Target, a META domain-containing protein from Aliiroseovarius sp.: MKYSNNIVAVFFLPLALAACTPDESLTAFVPPGSTWTLIEMNGEPVRFDTTLTFPEPGRIEGQAVCNRYSAAQTAPYPWFDAEDFVATKMACDGLADEQAYFDTLASIAFSEVSGPSLALSGESGEELIFALQ

Starting nanobody: QVQLVESGGGLVQAGASLRLSCAASGSFNSNSKGFPGWYRQAPGKQRELVAAISNRKPRQNYADSVKGRFTISRDRAKNMVYLQMNSLKPEDTAVYYCNFVDLGPGSYEQSWGQGTQVTVSS

This is the structural model for those sequences.
């Protein structure tokens, strides 16, 4: 009935406490709620749509060519280690490009945010370049 | 276990330079992804990244506040990492920590040195 209508505005303070917990992951170093579009993979411009987002501390998500994906990413910035990878299981044209993206992402160990640019790199020369959408 | 020992801190005047060194010893995970970086912690503030360098194909990451003034480098043969700090400012006053991040399957571990004090007087 009426007991809940007027009062609750104060209550986003618990969310502030979660935000006060130190987040060392890459999530803390990108704009909140930002979406990043893949523009280059392993030195070549990409011709397929792939995004990367940071929905909460220690997690990454996105839309690849065919599938949505998520992974844990708890390594402290500027390190990067995508683990516990999960994706939907849809097939479409471009599945090979998606698999190449997932394989490259799994090899990443280092990250760098520079304004609207996000570079992820692996120890063997793997590279993903994202632009802020 | 990786052991980290920092050296090179001290009291200097604004505009001076210092070179920090970090010696790493002990057992390393053979599949380690990464090498020591430099963090600092000023009184009443959270520890912050200063500079980091990747392992095999080196890339550097610098905090905005130190870009152009600080340079991270390493000597892989000696297991040393260095932080050259030029044009020091009072705001750079902090305890500087070397760390090592070991990115193992399913988790990560950080090893920290004891820190070296850098104090920059105006």
């Amino acid at each position: 009935m009426k007991y809940s209508n007027n009062i609750v505005a104060v209550f986003f303070l618990p969310l502030a406490l979660a935000a006060c917990t130190p987040d060392e992951s890459l999530t803390a170093f990108v704009p909140p709620g930002s979406t990043w579009t893949l523009i280059e993979m392993n030195g070549e411009p990409v011709r397929f749509d792939t995004t990367l987002t940071f929905p909460e501390p220690g997690r990454i998500e996105g839309q690849a060519v065919c599938n949505r994906y998520s992974a844990a990413q708890t390594a402290p910035y500027p390190w990067f280690d995508a683990e516990d990878f999960v994706a939907t299981k849809m097939a479409c044209d471009g599945l090979a490009d998606e698999q190449a993206y997932f394989d490259t992402l799994a090899s990443i160990a280092f990250s760098e945010v520079s304004g609207p640019s996000l570079a992820l790199s692996g120890e063997s020369g793997e590279e993903l370049i994202f632009a802020l959408q | 276990q990786v052991q980290l020992v920092e050296s090179g801190g001290g009291l200097v005047q604004a505009g001076a330079s210092l070179r920090l060194s970090c010696a790493a010893s002990g057992s390393f995970n053979s599949n380690s992804k990464g090498f020591p970086g430099w963090y600092r912690q000023a009184p009443g503030k959270q520890r912050e990244l200063v500079a980091a360098i990747s392992n095999r194909k080196p890339r550097q990451n610098y905090a905005d506040s130190v870009k152009g003034r600080f340079t991270i480098s390493r000597d892989r043969a000696k297991n040393m990492v260095y932080l050259q700090m030029n044009s020091l400012k009072p705001e750079d006053t902090a305890v500087y920590y070397c760390n090592f991040v070991d990115l193992g399957p399913g988790s990560y571990e950080q090893s920290w040195g004891q820190g070296t004090q850098v104090t920059v007087s105006s």

The site on the target comprises a loop from Thr74 to Glu83, which includes Pro76 and Trp79, a strand bearing Ala109 and Phe110, and the stretch around Glu123. At the start, the binder's CDR3 lies along that loop, its CDR2 reaches Phe110 and Glu123, and its framework residues Tyr39 and Leu49 also make contact. Residues are numbered sequentially along each chain, not by an antibody scheme. All structures and binding outcomes here come from computation, and none has been measured.

What do V101F and G106N, both in CDR3, do to binding?

They greatly weaken predicted binding, so the starting design remains the parent, the best design so far, on which the next mutant is built. The binder's Val101 rests against target Pro76 and Trp79, and its Gly106 backbone hydrogen-bonds to target Glu83. The mutant cannot be placed reliably. A rigid ring may crowd position 101, or the loop may miss glycine's flexibility.

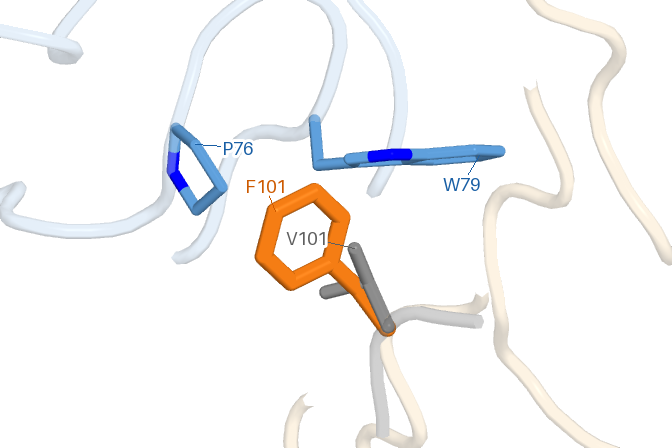
V101F, laid onto the parent's pose beside target Pro76 and Trp79, with the old side chain gray, the new one orange and target residues blue. Here and below, any dashes link polar atoms that lie close in one sampled model; some don't hold up in repeat predictions, and the text doesn't count them.

Weaker or stronger: the binder with P36L, K57T and V101M?

Much stronger, by prediction, and this mutant becomes the parent. In CDR2, Lys57 only grazes target Glu123 and Gly125, whereas the shorter Thr57 sits against Glu123 and hydrogen-bonds to its backbone. Met101 keeps valine's contacts with target Pro76 and Trp79, and its flexible chain may fit them better. Position 36 in CDR1 makes no lasting contact either way. Elsewhere a few packing contacts go, but binder Tyr39 and Leu49 now engage target Trp79, and binder Lys33 hydrogen-bonds to the backbone of target Ile108. No one mutation can be given the credit.

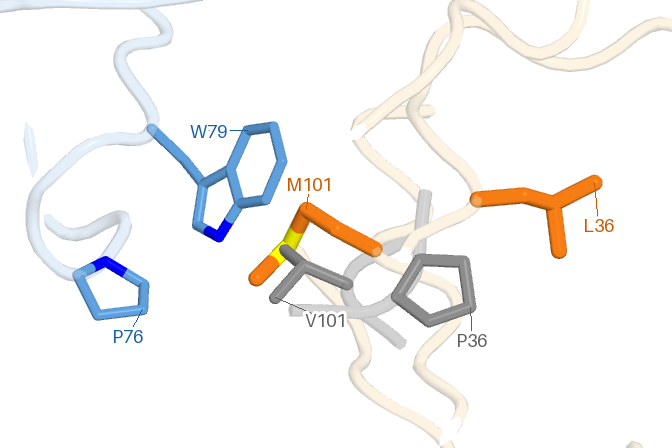
V101M and P36L, with target Pro76 and Trp79.

How do F28L, S32G, L103F and P105S change binding to the target?

They boost modelled binding, and all four are carried forward. In CDR3, Leu103 touches target Asp81 and Ala109, while Phe103 meets Ala75, Trp79 and Asp81. An aromatic ring beside tryptophan is a plausible source of the gain, though the other three mutations, which stay clear of the target, could reshape their loops. Binder Phe35 also gains contact with target Phe110, and binder Arg59 a hydrogen bond to target Ser121.

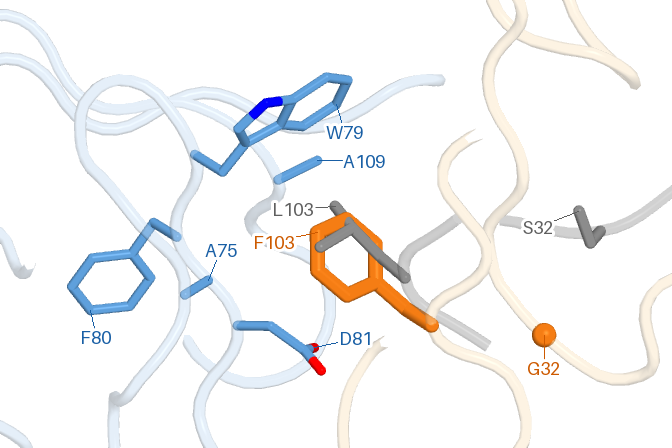
L103F and S32G, with target Ala75, Trp79, Phe80, Asp81 and Ala109.

Is binding lower or higher after S30D and R59Y?

Neither; the prediction is essentially the same, and the parent stays. In CDR2, Tyr59 preserves arginine's hydrogen bond to target Ser121 and its contact with Glu123. It gives up a bond to the Gly122 backbone and leans on Phe110 instead, possibly an even trade. Position 30 in CDR1 has no stable contact before or after.

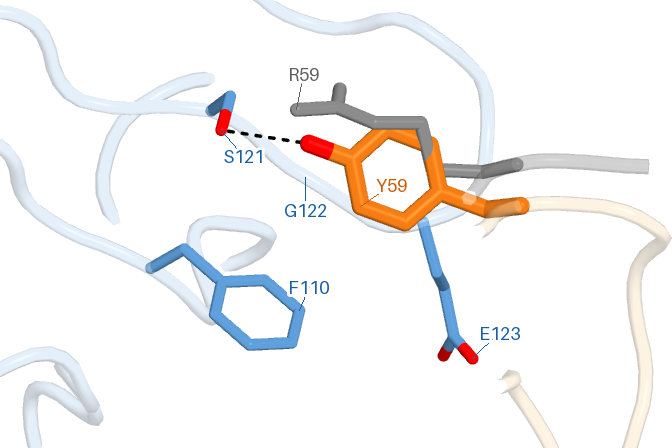
R59Y, with target Phe110, Ser121, Gly122 and Glu123.

Is the mutant with T57N, M101F and F103L a poorer binder than the parent?

Yes, it is predicted to be far poorer. The parent's Thr57 holds the backbone of target Glu123, while its Met101 and Phe103 both press on target Trp79. Disturbing both patches at once may be too much, though the mutant has no dependable pose from which to read new contacts.

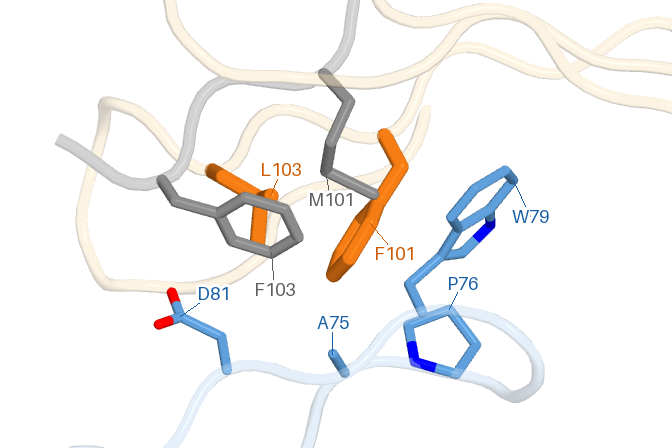
F103L and M101F, with target Ala75, Pro76, Trp79 and Asp81.

What do G34Y and T57R do to the binder's affinity?

They lower the computed affinity sharply. The parent's Gly34, in CDR1, just brushes target Glu123, and its Thr57 bonds to that residue's backbone. Arginine might seem a natural partner for glutamate, but both replacements are bulky and may not fit. Where they would sit is unresolved.

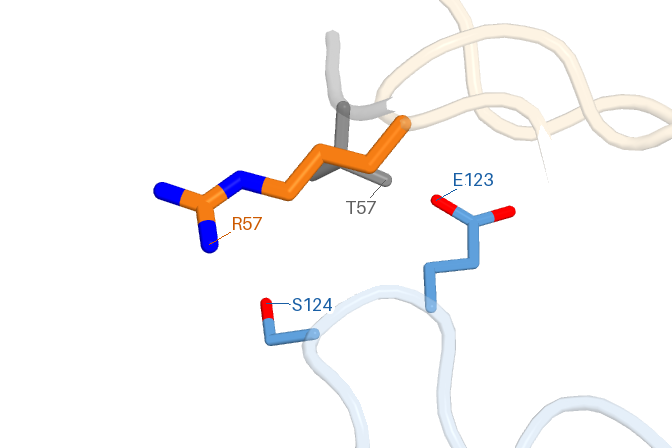
T57R, with target Glu123 and Ser124.

What do S54A, R56Y, S107T and Y108E do to binding?

They severely weaken it in the model, leaving no trustworthy pose. The CDR2 mutations remove Ser54's hydrogen bond and Arg56's salt bridge to target Glu123. In CDR3, Ser107 is marginal, but Tyr108 covers target Thr74, Ala75 and Pro76. Glutamate there removes the ring and may be repelled by the target's acidic loop.

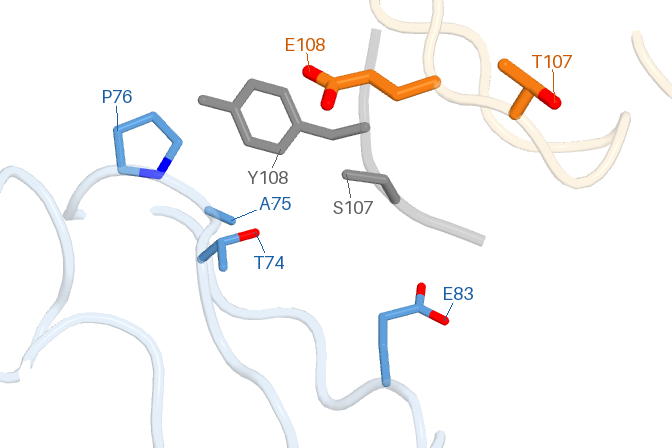
Y108E and S107T, laid onto the parent's pose, with target Thr74, Ala75, Pro76 and Glu83.

Weaker or stronger: the binder with R56Q, R59Y and G106K?

Much weaker, as computed. Binder Gln56 loses arginine's salt bridge to target Glu123 and finds no steady partner. Binder Tyr59 touches target Gly122 and Glu123 without arginine's hydrogen bonds, and binder Lys33 lets go of target Ile108 and Glu123. The new Lys106 forms a salt bridge with target Glu83, which glycine hardly reaches, but this apparently cannot repay the losses around Glu123.

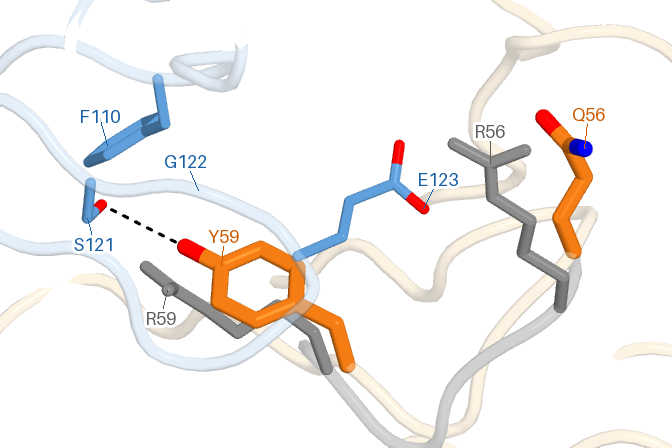
R59Y and R56Q, with target Phe110, Ser121, Gly122 and Glu123.

How do F35S, R56Q, N61F and Y108H change binding?

They badly erode predicted binding, and the mutant's placement is uncertain. The parent's Phe35, in CDR1, touches target Trp79, Ala109, Phe110 and Glu123, linking all three parts of the site, so a small serine probably leaves a hollow. The Arg56 salt bridge goes too, and the binder residues facing target Phe110 (Asn61) and Thr74 to Pro76 (Tyr108) also change, so the cause cannot be singled out.

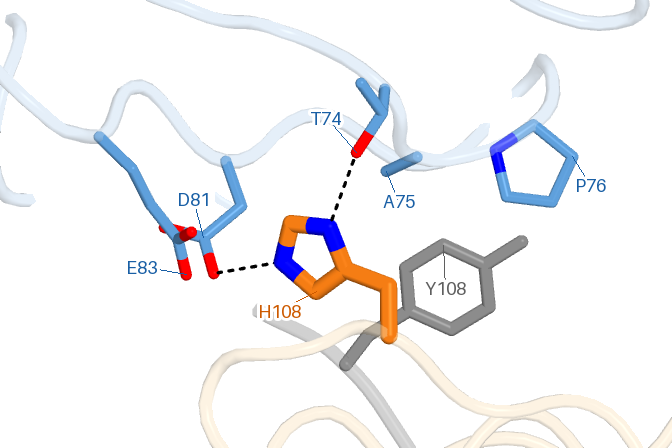
Y108H, with target Thr74, Ala75, Pro76, Asp81 and Glu83.

Is binding lower or higher after R59Y, M101F, F103I and S107G?

Far lower, by prediction, with no clear bound pose. Tyr59 has been tolerated alongside S30D, which points suspicion toward CDR3. There, Met101 and Phe103, both partners of target Trp79, are replaced by differently shaped side chains, and glycine in place of the lightly engaged Ser107 may loosen the loop.

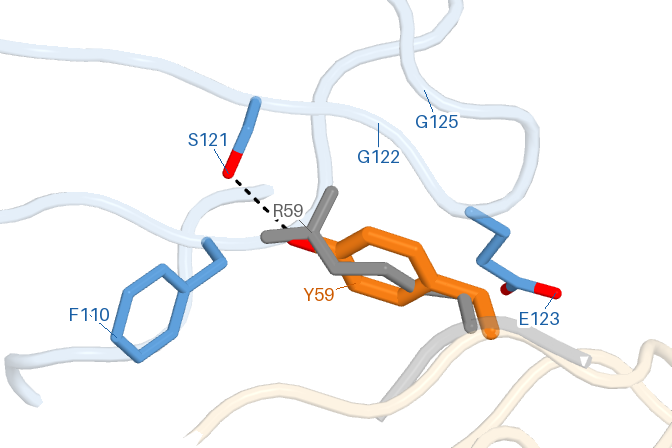
R59Y, with target Phe110, Ser121, Gly122, Glu123 and Gly125.

Is the mutant with N29D, S30D, G34P and R59S a poorer binder than the parent?

Yes, a much poorer one in the model, which cannot settle on its position. Binder Asn29 and Ser30 have no regular contacts, but two aspartates add negative charge to a binder facing an acidic site. Proline may distort CDR1 near target Glu123, and Ser59 is probably too short to repeat arginine's bonds to target Ser121 and Gly122.

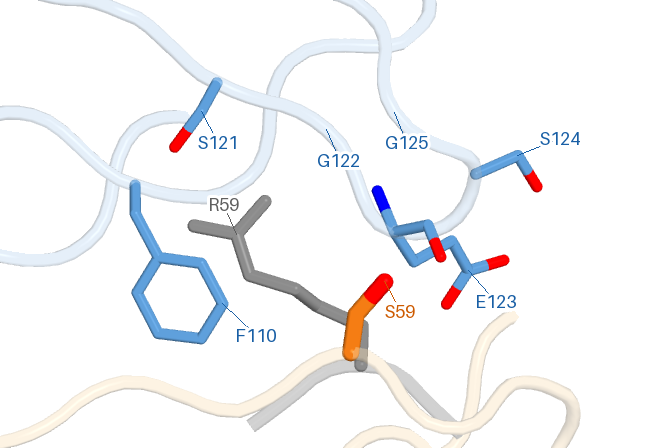
R59S, laid onto the parent's pose, with target Phe110 and Ser121 through Gly125.

What do G34D, F35I, S107P and Y108F do to affinity?

They lower the expected affinity steeply. The new contacts cannot be established, but Asp34 would bring a like charge near target Glu123, and Ile35 lacks the ring that spans target Trp79 and Phe110. In CDR3, proline constrains the backbone at the peripheral position 107, while Phe108 keeps the ring that covers target Thr74 to Pro76 but loses its hydroxyl.

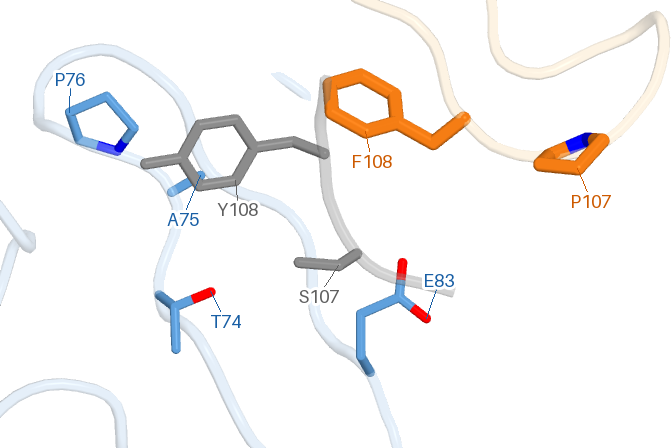
Y108F and S107P, laid onto the parent's pose, with target Thr74, Ala75, Pro76 and Glu83.

What do F35P, S54T, T57I and R59P do to binding?

They weaken computed binding drastically. All four parent residues touch target Glu123, with Ser54 and Thr57 hydrogen-bonding to it. No convincing pose emerges for the mutant. The prolines remove large contacting side chains and may also bend CDR1 and CDR2 out of shape.

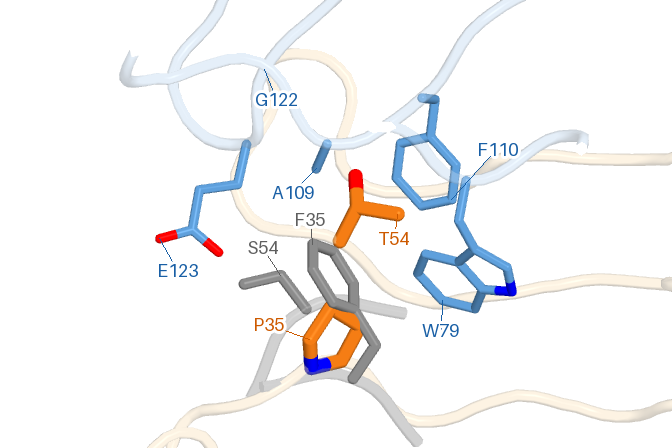
F35P and S54T, laid onto the parent's pose, with target Trp79, Ala109, Phe110, Gly122 and Glu123.

Weaker or stronger: the binder with N61Y and Y108H?

Far weaker, according to the prediction. In CDR2, Tyr61 touches target Phe110 as asparagine does. In CDR3, His108 gains hydrogen bonds to target Thr74 and Asp81 but loses tyrosine's contact with Pro76. Binder Phe103 shifts from target Ala75 to Ala109, and binder Lys33 releases target Ile108 and Glu123. The new polar bonds seem not to make up for this rearrangement, though either mutation could be responsible.

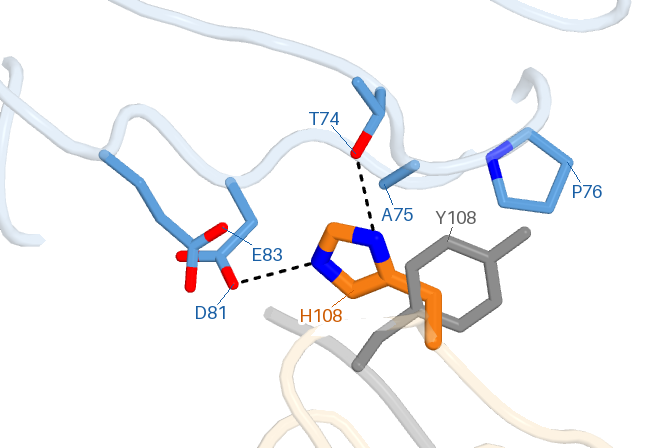
Y108H, with target Thr74, Ala75, Pro76, Asp81 and Glu83.

How do G34S and R59Y change binding?

They boost predicted binding, and this mutant becomes the parent. Binder Tyr59 again exchanges the bond to target Gly122 for packing against Phe110, keeping Ser121 and Glu123. Binder Ser34, like glycine, only skims Glu123. Since R59Y with S30D makes no clear difference, Ser34 may help, or Asp30 may have masked a benefit of tyrosine. The contacts do not say which.

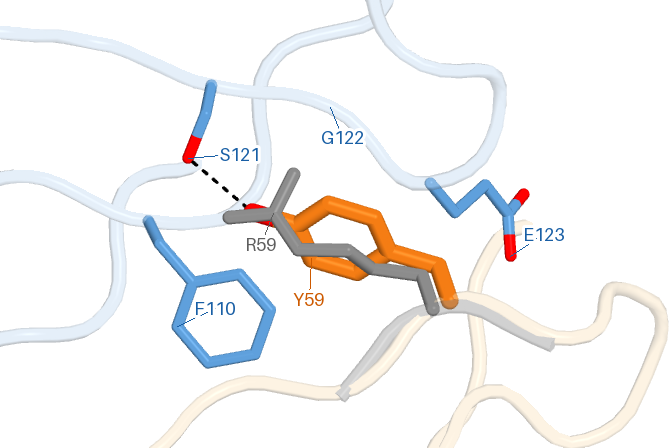
R59Y, with target Phe110, Ser121, Gly122 and Glu123.

Is binding lower or higher after M101F and F103K?

Much lower in the model, so the parent stands. Binder Phe101 touches target Pro76 as well as methionine's partner, Trp79. Binder Lys103 forms salt bridges with target Asp81 and Glu83 but abandons phenylalanine's packing against Ala75 and Trp79. Binder Leu49 also leaves Trp79, and binder Arg56 no longer packs against target Glu123. Covering the tryptophan appears to be worth more than pairing with the nearby charges.

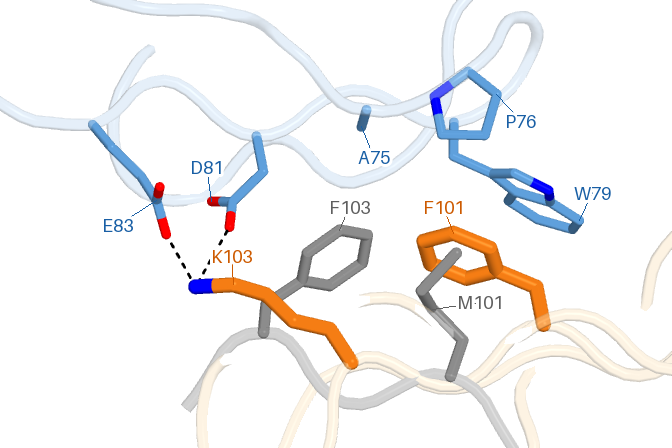
F103K and M101F, with target Ala75, Pro76, Trp79, Asp81 and Glu83.

The best design overall carries F28L, S32G, G34S, P36L, K57T, R59Y, V101M, L103F and P105S. It is predicted to bind far better than the starting nanobody, through a confidently modelled interface.

Its sequence: QVQLVESGGGLVQAGASLRLSCAASGSLNSNGKSFLGWYRQAPGKQRELVAAISNRTPYQNYADSVKGRFTISRDRAKNMVYLQMNSLKPEDTAVYYCNFMDFGSGSYEQSWGQGTQVTVSS

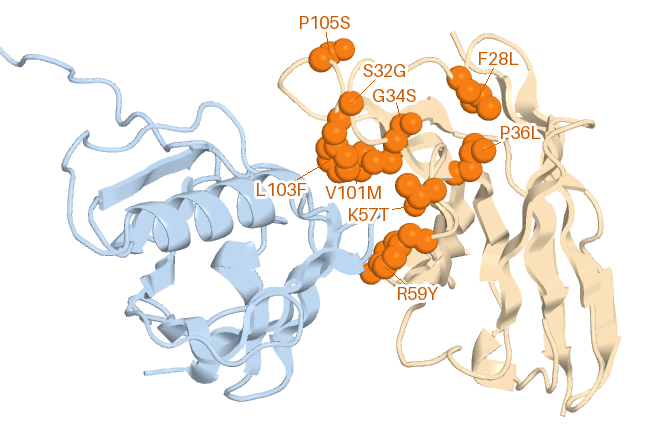
The whole final complex, with the target pale blue, the binder pale orange and side chains that differ from the start as orange spheres.

What does this target want from a binder?

The predictions favor hydrophobic cover for target Trp79 and Phe110. Binder Phe35 and Ala52 touch both, Leu49, a flexible Met101 and an aromatic Phe103 surround the tryptophan, and Tyr39 hydrogen-bonds to it. Binder Tyr59 reaches Phe110 while bonding to target Ser121, and binder Tyr108 lies over target Thr74 to Pro76. They also favor a polar grip on target Glu123, with small hydroxyl side chains at binder positions 54 and 57 and arginine at 56. Binder Lys33 adds a salt bridge to target Asp81, and position 34 does best as serine or glycine.

They disfavor mutants with phenylalanine at 101, with tyrosine, proline or aspartate at 34, or with replacements for Phe35, Arg56, Thr57, Phe103 or Tyr108, although each was tried only alongside other mutations. New bonds to target Asp81 or Glu83 bring no predicted gain when they come with losses around Pro76, Trp79 or Glu123.